Target, the cell wall-active antibiotics response 4TMS protein YvqF from Blastococcus (possibly a single domain): MSEPSWSSVVRRLRPWIVGWFSFQAVVALAGFFTAWRRNEGDATSTSIRRVVTHNGLELRPTNPDLSRLRVDLAMAGGEIDLTALPLPAHGIDLTVRMGMAGLAVRVPADWRVWWRFRGLGGIGADGAVQRTHDEHAADLRIHAVVVLGGLGVESGGLSASPPPG

Starting minibinder, 75 residues: NELKEFLKEFKELRKETLKEFLKIIKSFGNPFYVDTPEGRMSAKEAYKEMYFLFNKLMFYSFAIIALKEEIKEQQ

Modelled complex:
Amino acid sequence: MSEPSWSSVVRRLRPWIVGWFSFQAVVALAGFFTAWRRNEGDATSTSIRRVVTHNGLELRPTNPDLSRLRVDLAMAGGEIDLTALPLPAHGIDLTVRMGMAGLAVRVPADWRVWWRFRGLGGIGADGAVQRTHDEHAADLRIHAVVVLGGLGVESGGLSASPPPG
Amino acid sequence: NELKEFLKEFKELRKETLKEFLKIIKSFGNPFYVDTPEGRMSAKEAYKEMYFLFNKLMFYSFAIIALKEEIKEQQ
């Protein structure tokens, strides 16, 4: 009866805290292992895949022939900057899967962007972004599945000029 | 009695934290920028705040469970 009430509460609380952080550690390890096995490409590649957990993603592709981006985020935040690219000849497919995550995608203002969004959260674009409802006419096609979080598309100015001559 | 006061306090803290968390979720429905009294958040900043608030919610929930069990044990 003379024991402080807090010591008893802390003992009851400790297993929950340990369980929660252990769960997060397992998710982080699974994400690291998956990234080790499945990540591909760099900023100069035509196809890029990133799996990120408990970390940040910053990606600025530079290859004008980029055609595919695949990004899986779990308990993570990220930014993809496409403003170094000229207008793509055949468009770019961006596939996003997110769990408790946020992603920003910067596109040149003269790109037409199409998206399909499923899940709990939101996707949208600032007013300077040109949204198209024709998937096949789009310069960027986004397929997003989100449990908790959001995907923002923002204008980053005009497309990079092609090299002279 | 002391434990009951702490229980009430943690329930209020959880309620306030939930309100902040839901503001961020609703801002993803008007996506890209989360408006706060301090200004607009980027998507990356909004994720970090959402993650921080979610961990606070989990901690308050665990604390509430622990307090309820201790109060019941003392009865």

The site combines a helical stretch of the target, from Ser5 to Gln24, with glycine-rich strands and loops around Ala76, Gly102, Gly122 and Gly150. The binder's second helix spans both parts, while its first helix and connecting loop supply further contacts. All structures and outcomes here are computed, with no affinity measurement behind them. Every edit is to the binder and is made on the template, the best design so far.

Trial 1 makes R40P/A43P. Arg40 has no steady contact, and Ala43 rests on target Leu103 and Ala104. Predicted binding gains over the starting design, and the variant becomes the template. Pro43 only grazes target Gly102, while binder Ile25 reaches target Leu148. Prolines may stiffen the loop and the start of the second helix, though their effects cannot be separated.

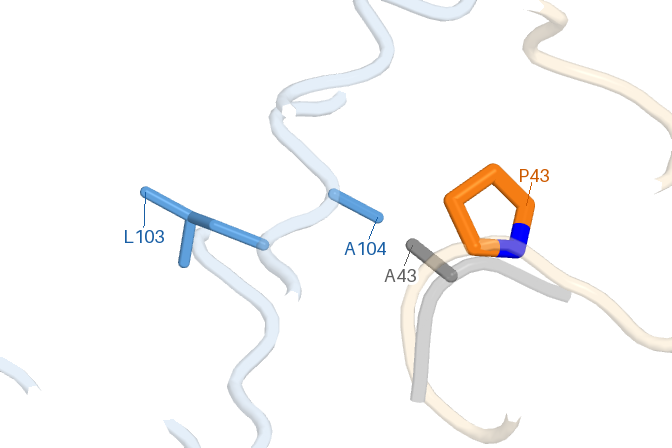
A43P beside target Leu103 and Ala104, with the old side chain gray, the new one orange and target residues blue. In every panel, a dashed line is a polar contact in that particular model; some don't hold up in repeat predictions, and the text doesn't count them.

Trial 2 makes F6L/Y47F/F54R. Phe6 touches target Trp6, Tyr47 covers target Met75–Gly77 and Ala101, and Phe54 meets target Trp20 and Met100. The model indicates severely impaired binding. No reliable complex emerges. Placing a charged arginine against nonpolar side chains is one plausible cause.

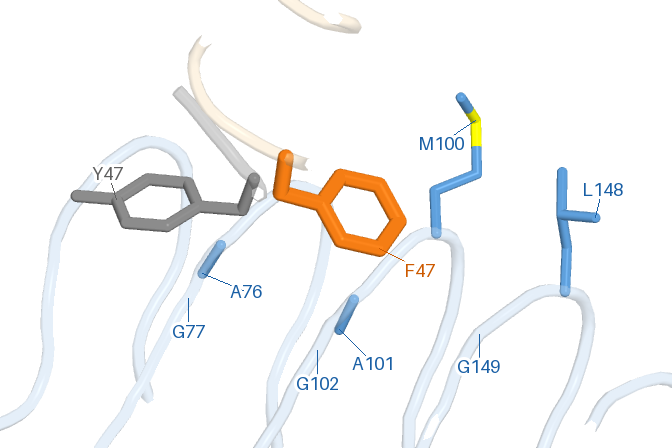
Y47F near target Ala76, Gly77 and Met100–Gly102.

Trial 3 makes P31G/F32Y/K48F. Pro31 touches target Ala125 and Asp126, Phe32 touches that same aspartate, and Lys48 has no lasting partner. The variant likely wins on binding and is carried forward. Tyr32 spreads over target Ala104, Asp126 and Gly152–Glu154, hydrogen-bonding to the glutamate, while Phe48 makes no steady contact. A flexible Gly31 may help the tyrosine settle.

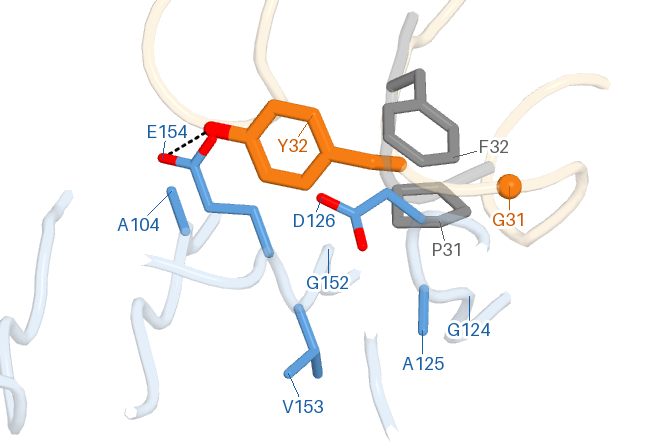
F32Y and P31G near target Gly124–Asp126 and Gly152–Glu154, with the old binder laid onto the new pose.

Trial 4 makes F28M/P43N/F62E. Phe28 lies on target Gly121, Gly122, Gly149 and Gly150, Pro43 on target Gly102–Ala104 and Leu151, and Phe62 on target Trp16 and Trp20. Binding likely becomes much weaker. Met28 keeps only Gly149 and Gly150, Asn43 makes glancing contacts, and Glu62 loses Trp20. Reduced nonpolar packing at all three positions could contribute.

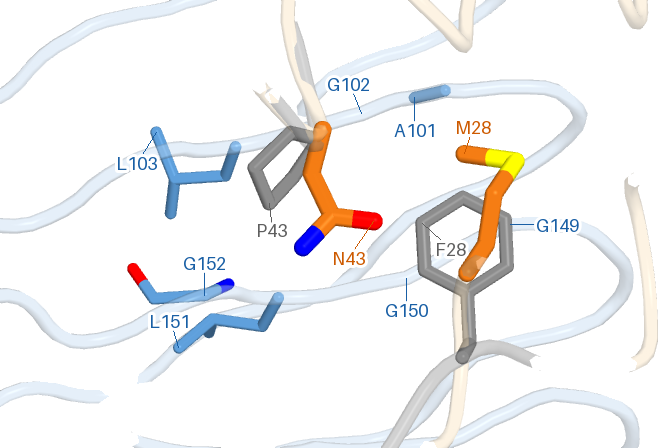
F28M and P43N near target Ala101–Leu103 and Gly149–Gly152.

Trial 5 makes F21H/Y47F/F59A. Phe21 brushes target Met100 and Leu148, Tyr47 hydrogen-bonds to the backbone of target Met75, and Phe59 meets target Leu13 and Ile17. The expected effect on affinity is strongly detrimental. Again the model finds no dependable placement. Y47F is common to both such cases, but always accompanies the loss of other aromatic packing, so its role is uncertain.

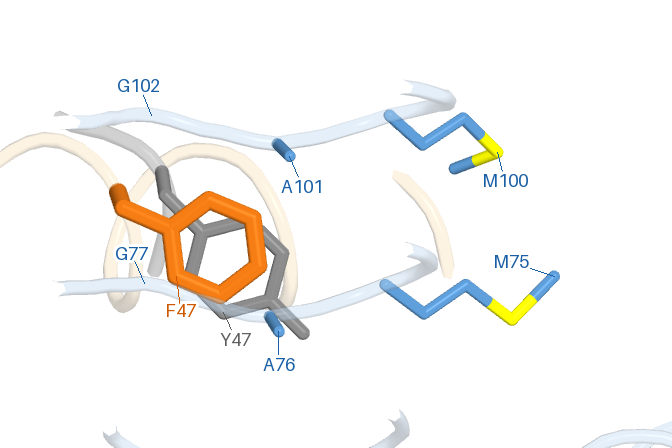
Y47F near target Met75–Gly77 and Met100–Gly102.

Trial 6 makes F62P/L67F. Phe62 sits against target Trp16 and Trp20, and Leu67 against target Val9. The computed result is a large loss of binding relative to the template. Phe67 adds target Trp6, but Pro62 trades Trp20 for target Leu13. A mid-helix proline probably distorts the backbone as well as removing aromatic contact.

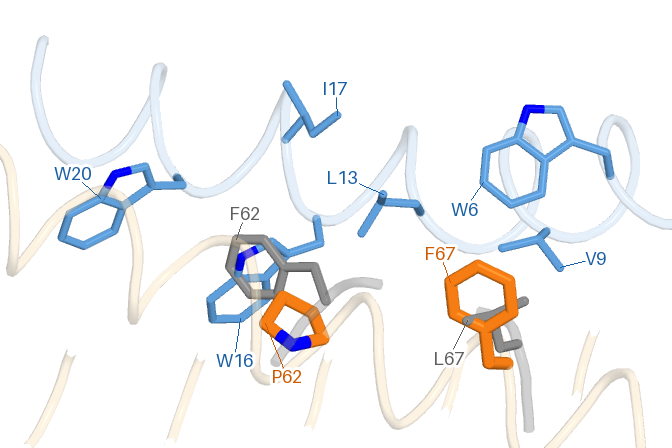
F62P and L67F along target Trp6, Val9, Leu13, Trp16 and Trp20.

Trial 7 makes I25V/A63V. Ile25 touches target Leu148, and Ala63 is just within reach of target Leu13. Modelled binding is essentially unaltered, and the template stays. Val25 keeps its partner, and Val63 meets Leu13 as binder Phe59 leaves it, apparently an even exchange.

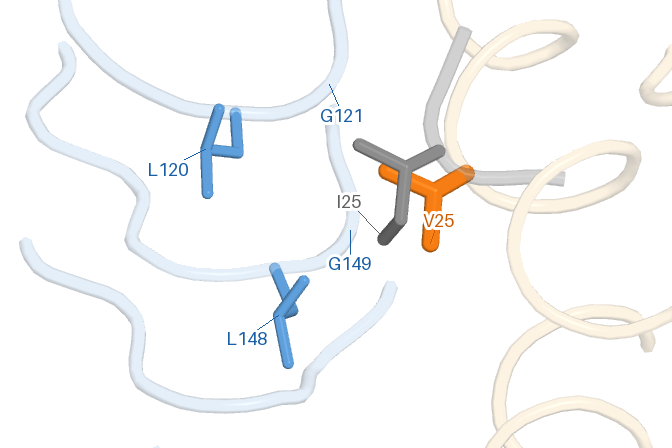
I25V near target Leu120, Gly121, Leu148 and Gly149.

Trial 8 makes F28R/M50I/Y51N. Phe28 covers the target's glycine patch, and Met50 touches target Met100, Ala101 and Gly149. Tyr51 rests on target His54 and Met75 and hydrogen-bonds to target Gln24. The variant likely loses heavily on binding. Arg28 and Ile50 hold no steady contacts, and Asn51 only skims the surface, suggesting that polar replacements serve poorly for the two rings.

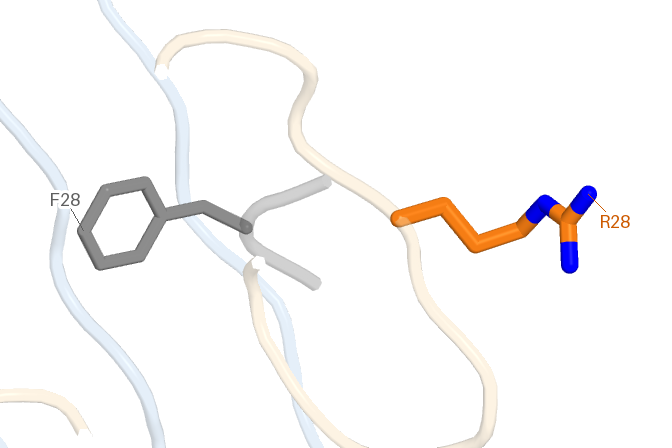
F28R with the old binder laid onto the new pose and no target residue close enough to draw.

Trial 9 makes D35Q/Y47G/K72A. Of the old residues, only Tyr47 steadily engages the target, at Met75–Gly77, Met100 and Ala101. Binding likely becomes stronger, and this variant is the new template. Gly47 makes little contact, but binder Phe48 now reaches target Asn55 and Ala76, and binder Phe28 gains target Gly102. Removing the bulky ring may let its neighbors sit closer, although the other two edits could contribute.

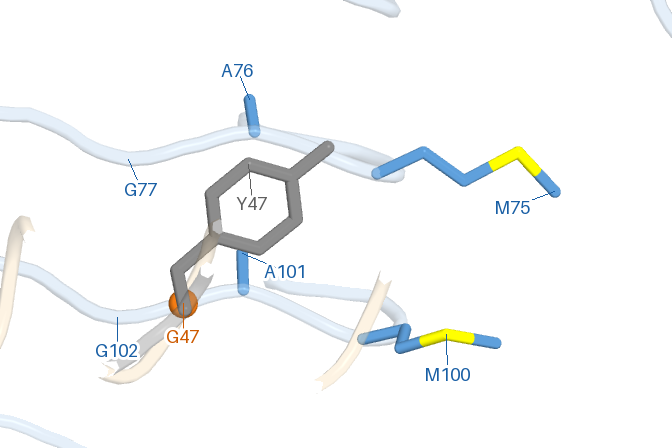
Y47G near target Met75–Gly77 and Met100–Gly102.

Trial 10 makes M50L/F59M/E73Q. Met50 contacts target Met100, Ala101 and Gly149, Phe59 contacts target Leu13 and Ile17, and Glu73 forms a salt bridge with target Arg12. No appreciable effect on affinity is expected. Leu50 touches more lightly, Met59 shifts toward target Trp20 and Phe21, and Gln73 hydrogen-bonds to Arg12. Each seems an adequate substitute, but the template is unchanged.

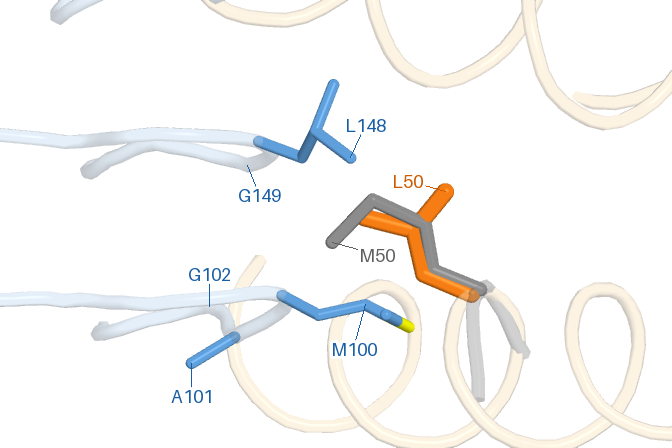
M50L near target Met100–Gly102, Leu148 and Gly149.

Trial 11 makes I25V/M50I. Ile25 rests on target Leu148, and Met50 spans target Met100, Ala101 and Gly149. Predicted binding is at parity with the template, which is retained. Val25 holds Leu148 and Ile50 keeps only Met100, so both positions appear to accept shorter aliphatic groups.

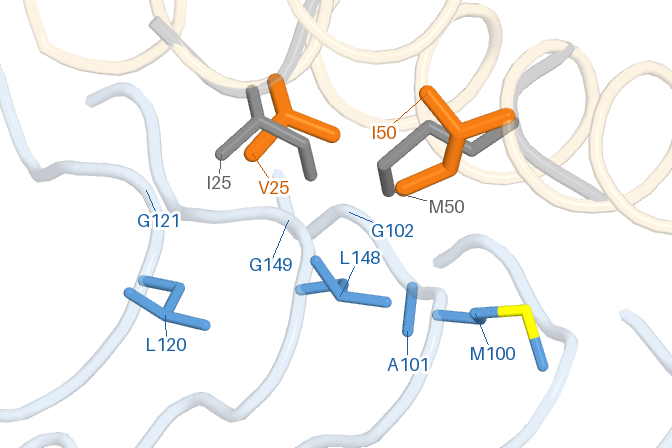
M50I and I25V near target Met100, Ala101, Leu148 and Gly149.

Trial 12 makes L3D/M50W. Leu3 touches target Ser5, and Met50 lies beside target Met100, Ala101 and Gly149. The model reports greatly impaired binding. Asp3 hydrogen-bonds to Ser5, and Trp50 leans toward target Leu148. Binder Ile25 and Phe28 both lose contacts, which suggests that the large indole crowds them out.

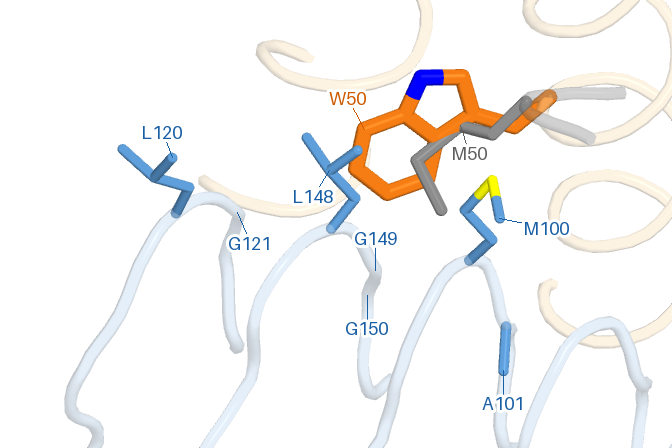
M50W near target Met100, Ala101 and Leu148–Gly150.

Trial 13 makes K44R/Y51H/E69P. Lys44 forms a salt bridge with target Glu58, Tyr51 hydrogen-bonds to target Gln24, and Glu69 pairs with target Arg12. The variant likely ties on binding and is not adopted. Arg44 and His51 preserve their predecessors' polar interactions. Pro69 loses the salt bridge, perhaps cheaply because it lies near the helix end, with other glutamates nearby.

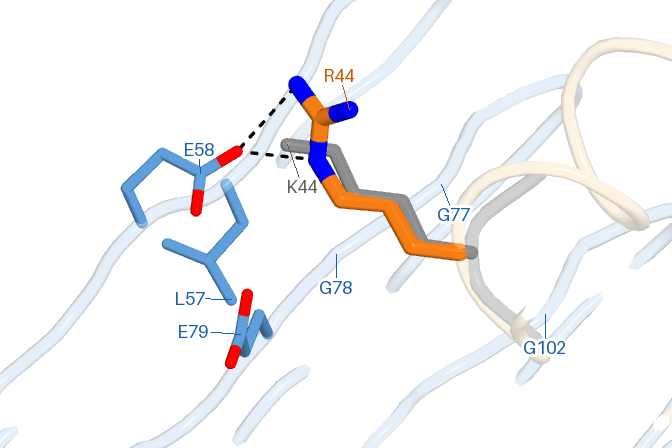
K44R near target Glu58 and Gly77–Glu79.

Trial 14 makes I25V/M41Q/E73D. Ile25 touches target Leu148, Met41 has no steady partner, and Glu73 pairs with target Arg12. Binding likely becomes weaker. Asp73 keeps the salt bridge, but Val25 slips off Leu148 and binder Phe28 and Tyr32 lose some packing. Since I25V was tolerated earlier, M41Q might be unsettling the loop, though the contacts do not establish a cause.

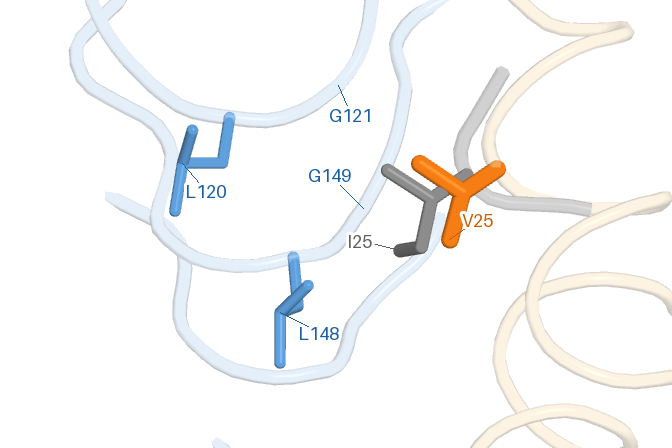
I25V beside target Leu120, Gly121, Leu148 and Gly149.

Trial 15 makes M50I/A63V. Met50 meets target Met100, Ala101 and Gly149, while Ala63 grazes target Leu13. Little effect on affinity is expected, and the template stands. Ile50 retains Met100, and Val63 again takes over Leu13 from binder Phe59, probably leaving nonpolar packing comparable.

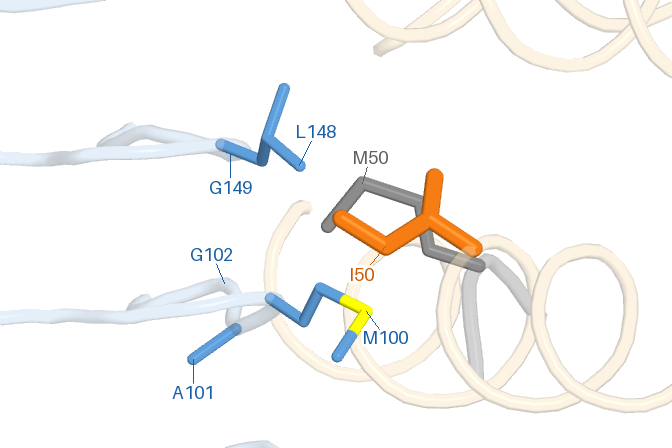
M50I near target Met100–Gly102, Leu148 and Gly149.

Trial 16 makes F28L/M50A/L67I. Phe28 covers target Gly102, Gly121, Gly122, Gly149 and Gly150, Met50 adjoins target Met100, and Leu67 touches target Val9. The computed result is a large loss of binding. Ile67 keeps its partner, but Leu28 reaches only Gly102 and Gly150, and Ala50 disengages. Shrinking both residues probably leaves this surface poorly covered.

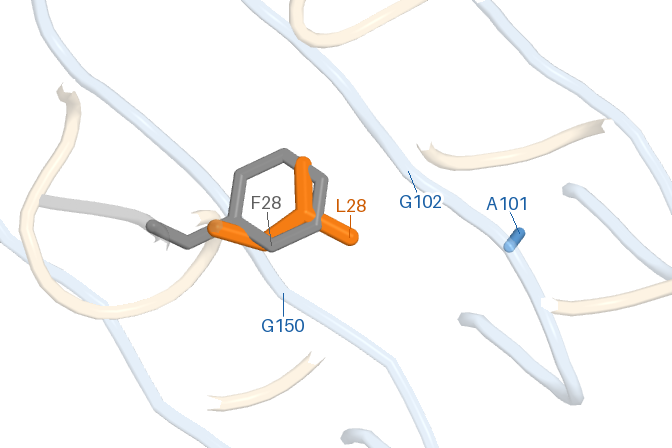
F28L near target Ala101, Gly102 and Gly150, with the old binder laid onto the new pose.

Trial 17 makes E2Q/F59L. Glu2 brushes target Trp6, and Phe59 lies on target Leu13 and Ile17. Modelled binding is about the same, so the template is kept. Gln2 has no steady contact, and Leu59 lightly touches target Ile17 and Phe21. Position 59 apparently does not require a ring.

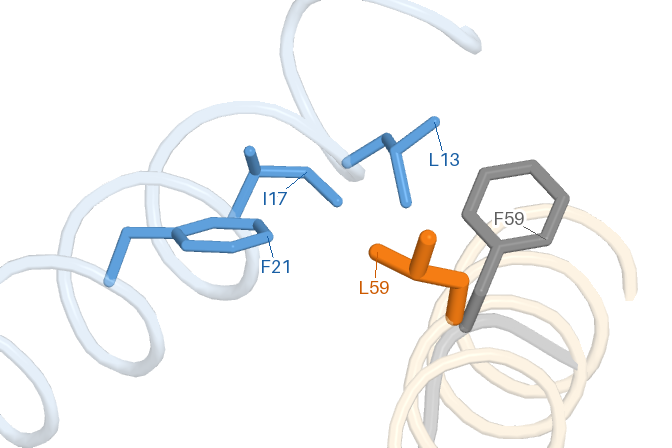
F59L near target Leu13, Ile17 and Phe21.

Trial 18 makes L3Q/F28I/G31K. Leu3 touches target Ser5, Phe28 lies across the glycine patch, and Gly31 skims target Gly124 and Ala125. The variant likely loses by a wide margin on binding. Gln3 hydrogen-bonds to Ser5, but Ile28 retains only target Gly150 and Lys31 finds no steady partner. Branched isoleucine presumably fits exposed backbone less well than a flat ring, and losing glycine may strain the loop.

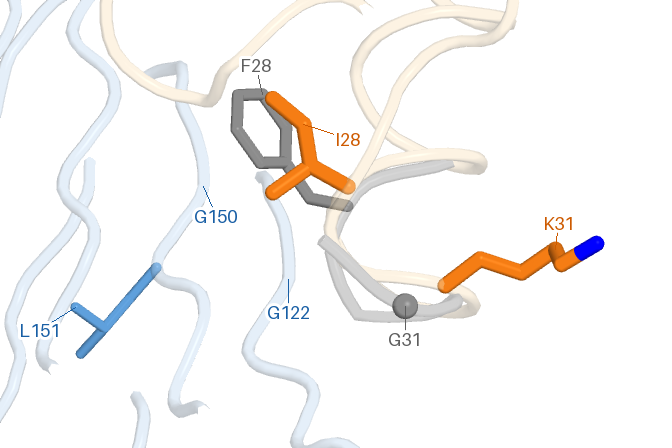
F28I and G31K near target Gly122, Gly150 and Leu151, with the old binder laid onto the new pose.

Trial 19 makes F28L/L67M/E70I. Phe28 occupies the glycine patch, Leu67 touches target Val9, and Glu70 forms a salt bridge with target Arg12. Binding likely becomes much weaker. Met67 keeps Val9, while Ile70 packs against Arg12 without the charge pairing. Leu28 again covers only target Gly102 and Gly150, and its new backbone hydrogen bond to target Gly152 seems not to compensate.

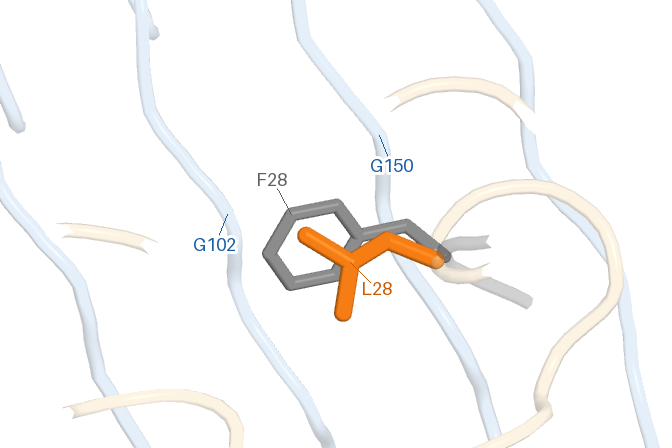
F28L near target Gly102 and Gly150, with the old binder laid onto the new pose.

The best design is that of trial 9, carrying P31G/F32Y/D35Q/R40P/A43P/Y47G/K48F/K72A. It has a confidently modelled interface and is predicted to bind far better than the start.

Its sequence: NELKEFLKEFKELRKETLKEFLKIIKSFGNGYYVQTPEGPMSPKEAGFEMYFLFNKLMFYSFAIIALKEEIAEQQ

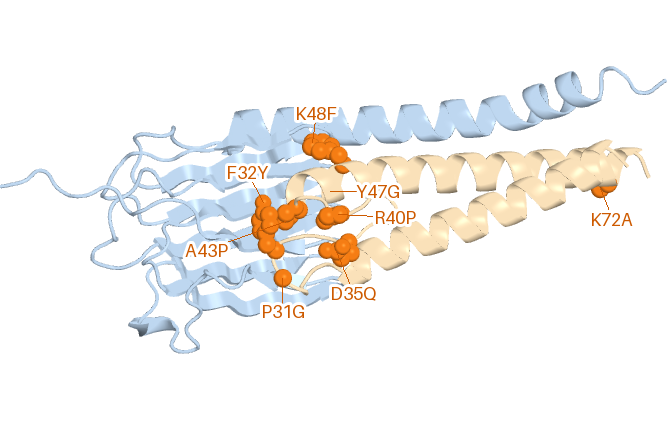
The final complex, with the target pale blue, the binder pale orange and side chains that differ from the start as orange spheres.

The predictions favor flat aromatic side chains against this target's glycine-rich surface. Binder Phe28 is the clearest case: every variant replacing it fares far worse, although none changes it alone. Tyr32 adds packing and a hydrogen bond to target Glu154. Gly31, Pro43 and the pairing of Gly47 with Phe48 also belong to the favored arrangement.

Binder position 50 suits a medium aliphatic residue (Met, Leu or Ile), position 51 a hydrogen-bonding ring (Tyr or His), and position 44 a positive charge facing target Glu58. Along the target's helical stretch, the predictions favor keeping binder Phe54 and Phe62 against the tryptophans, a sizeable nonpolar residue at 59, and acidic residues facing target Arg12, with some latitude at 69 and 73. With the caution that edits came in groups, they argue against tryptophan or alanine at 50, charges at 28, 54 or 62, and proline in the middle of the second helix.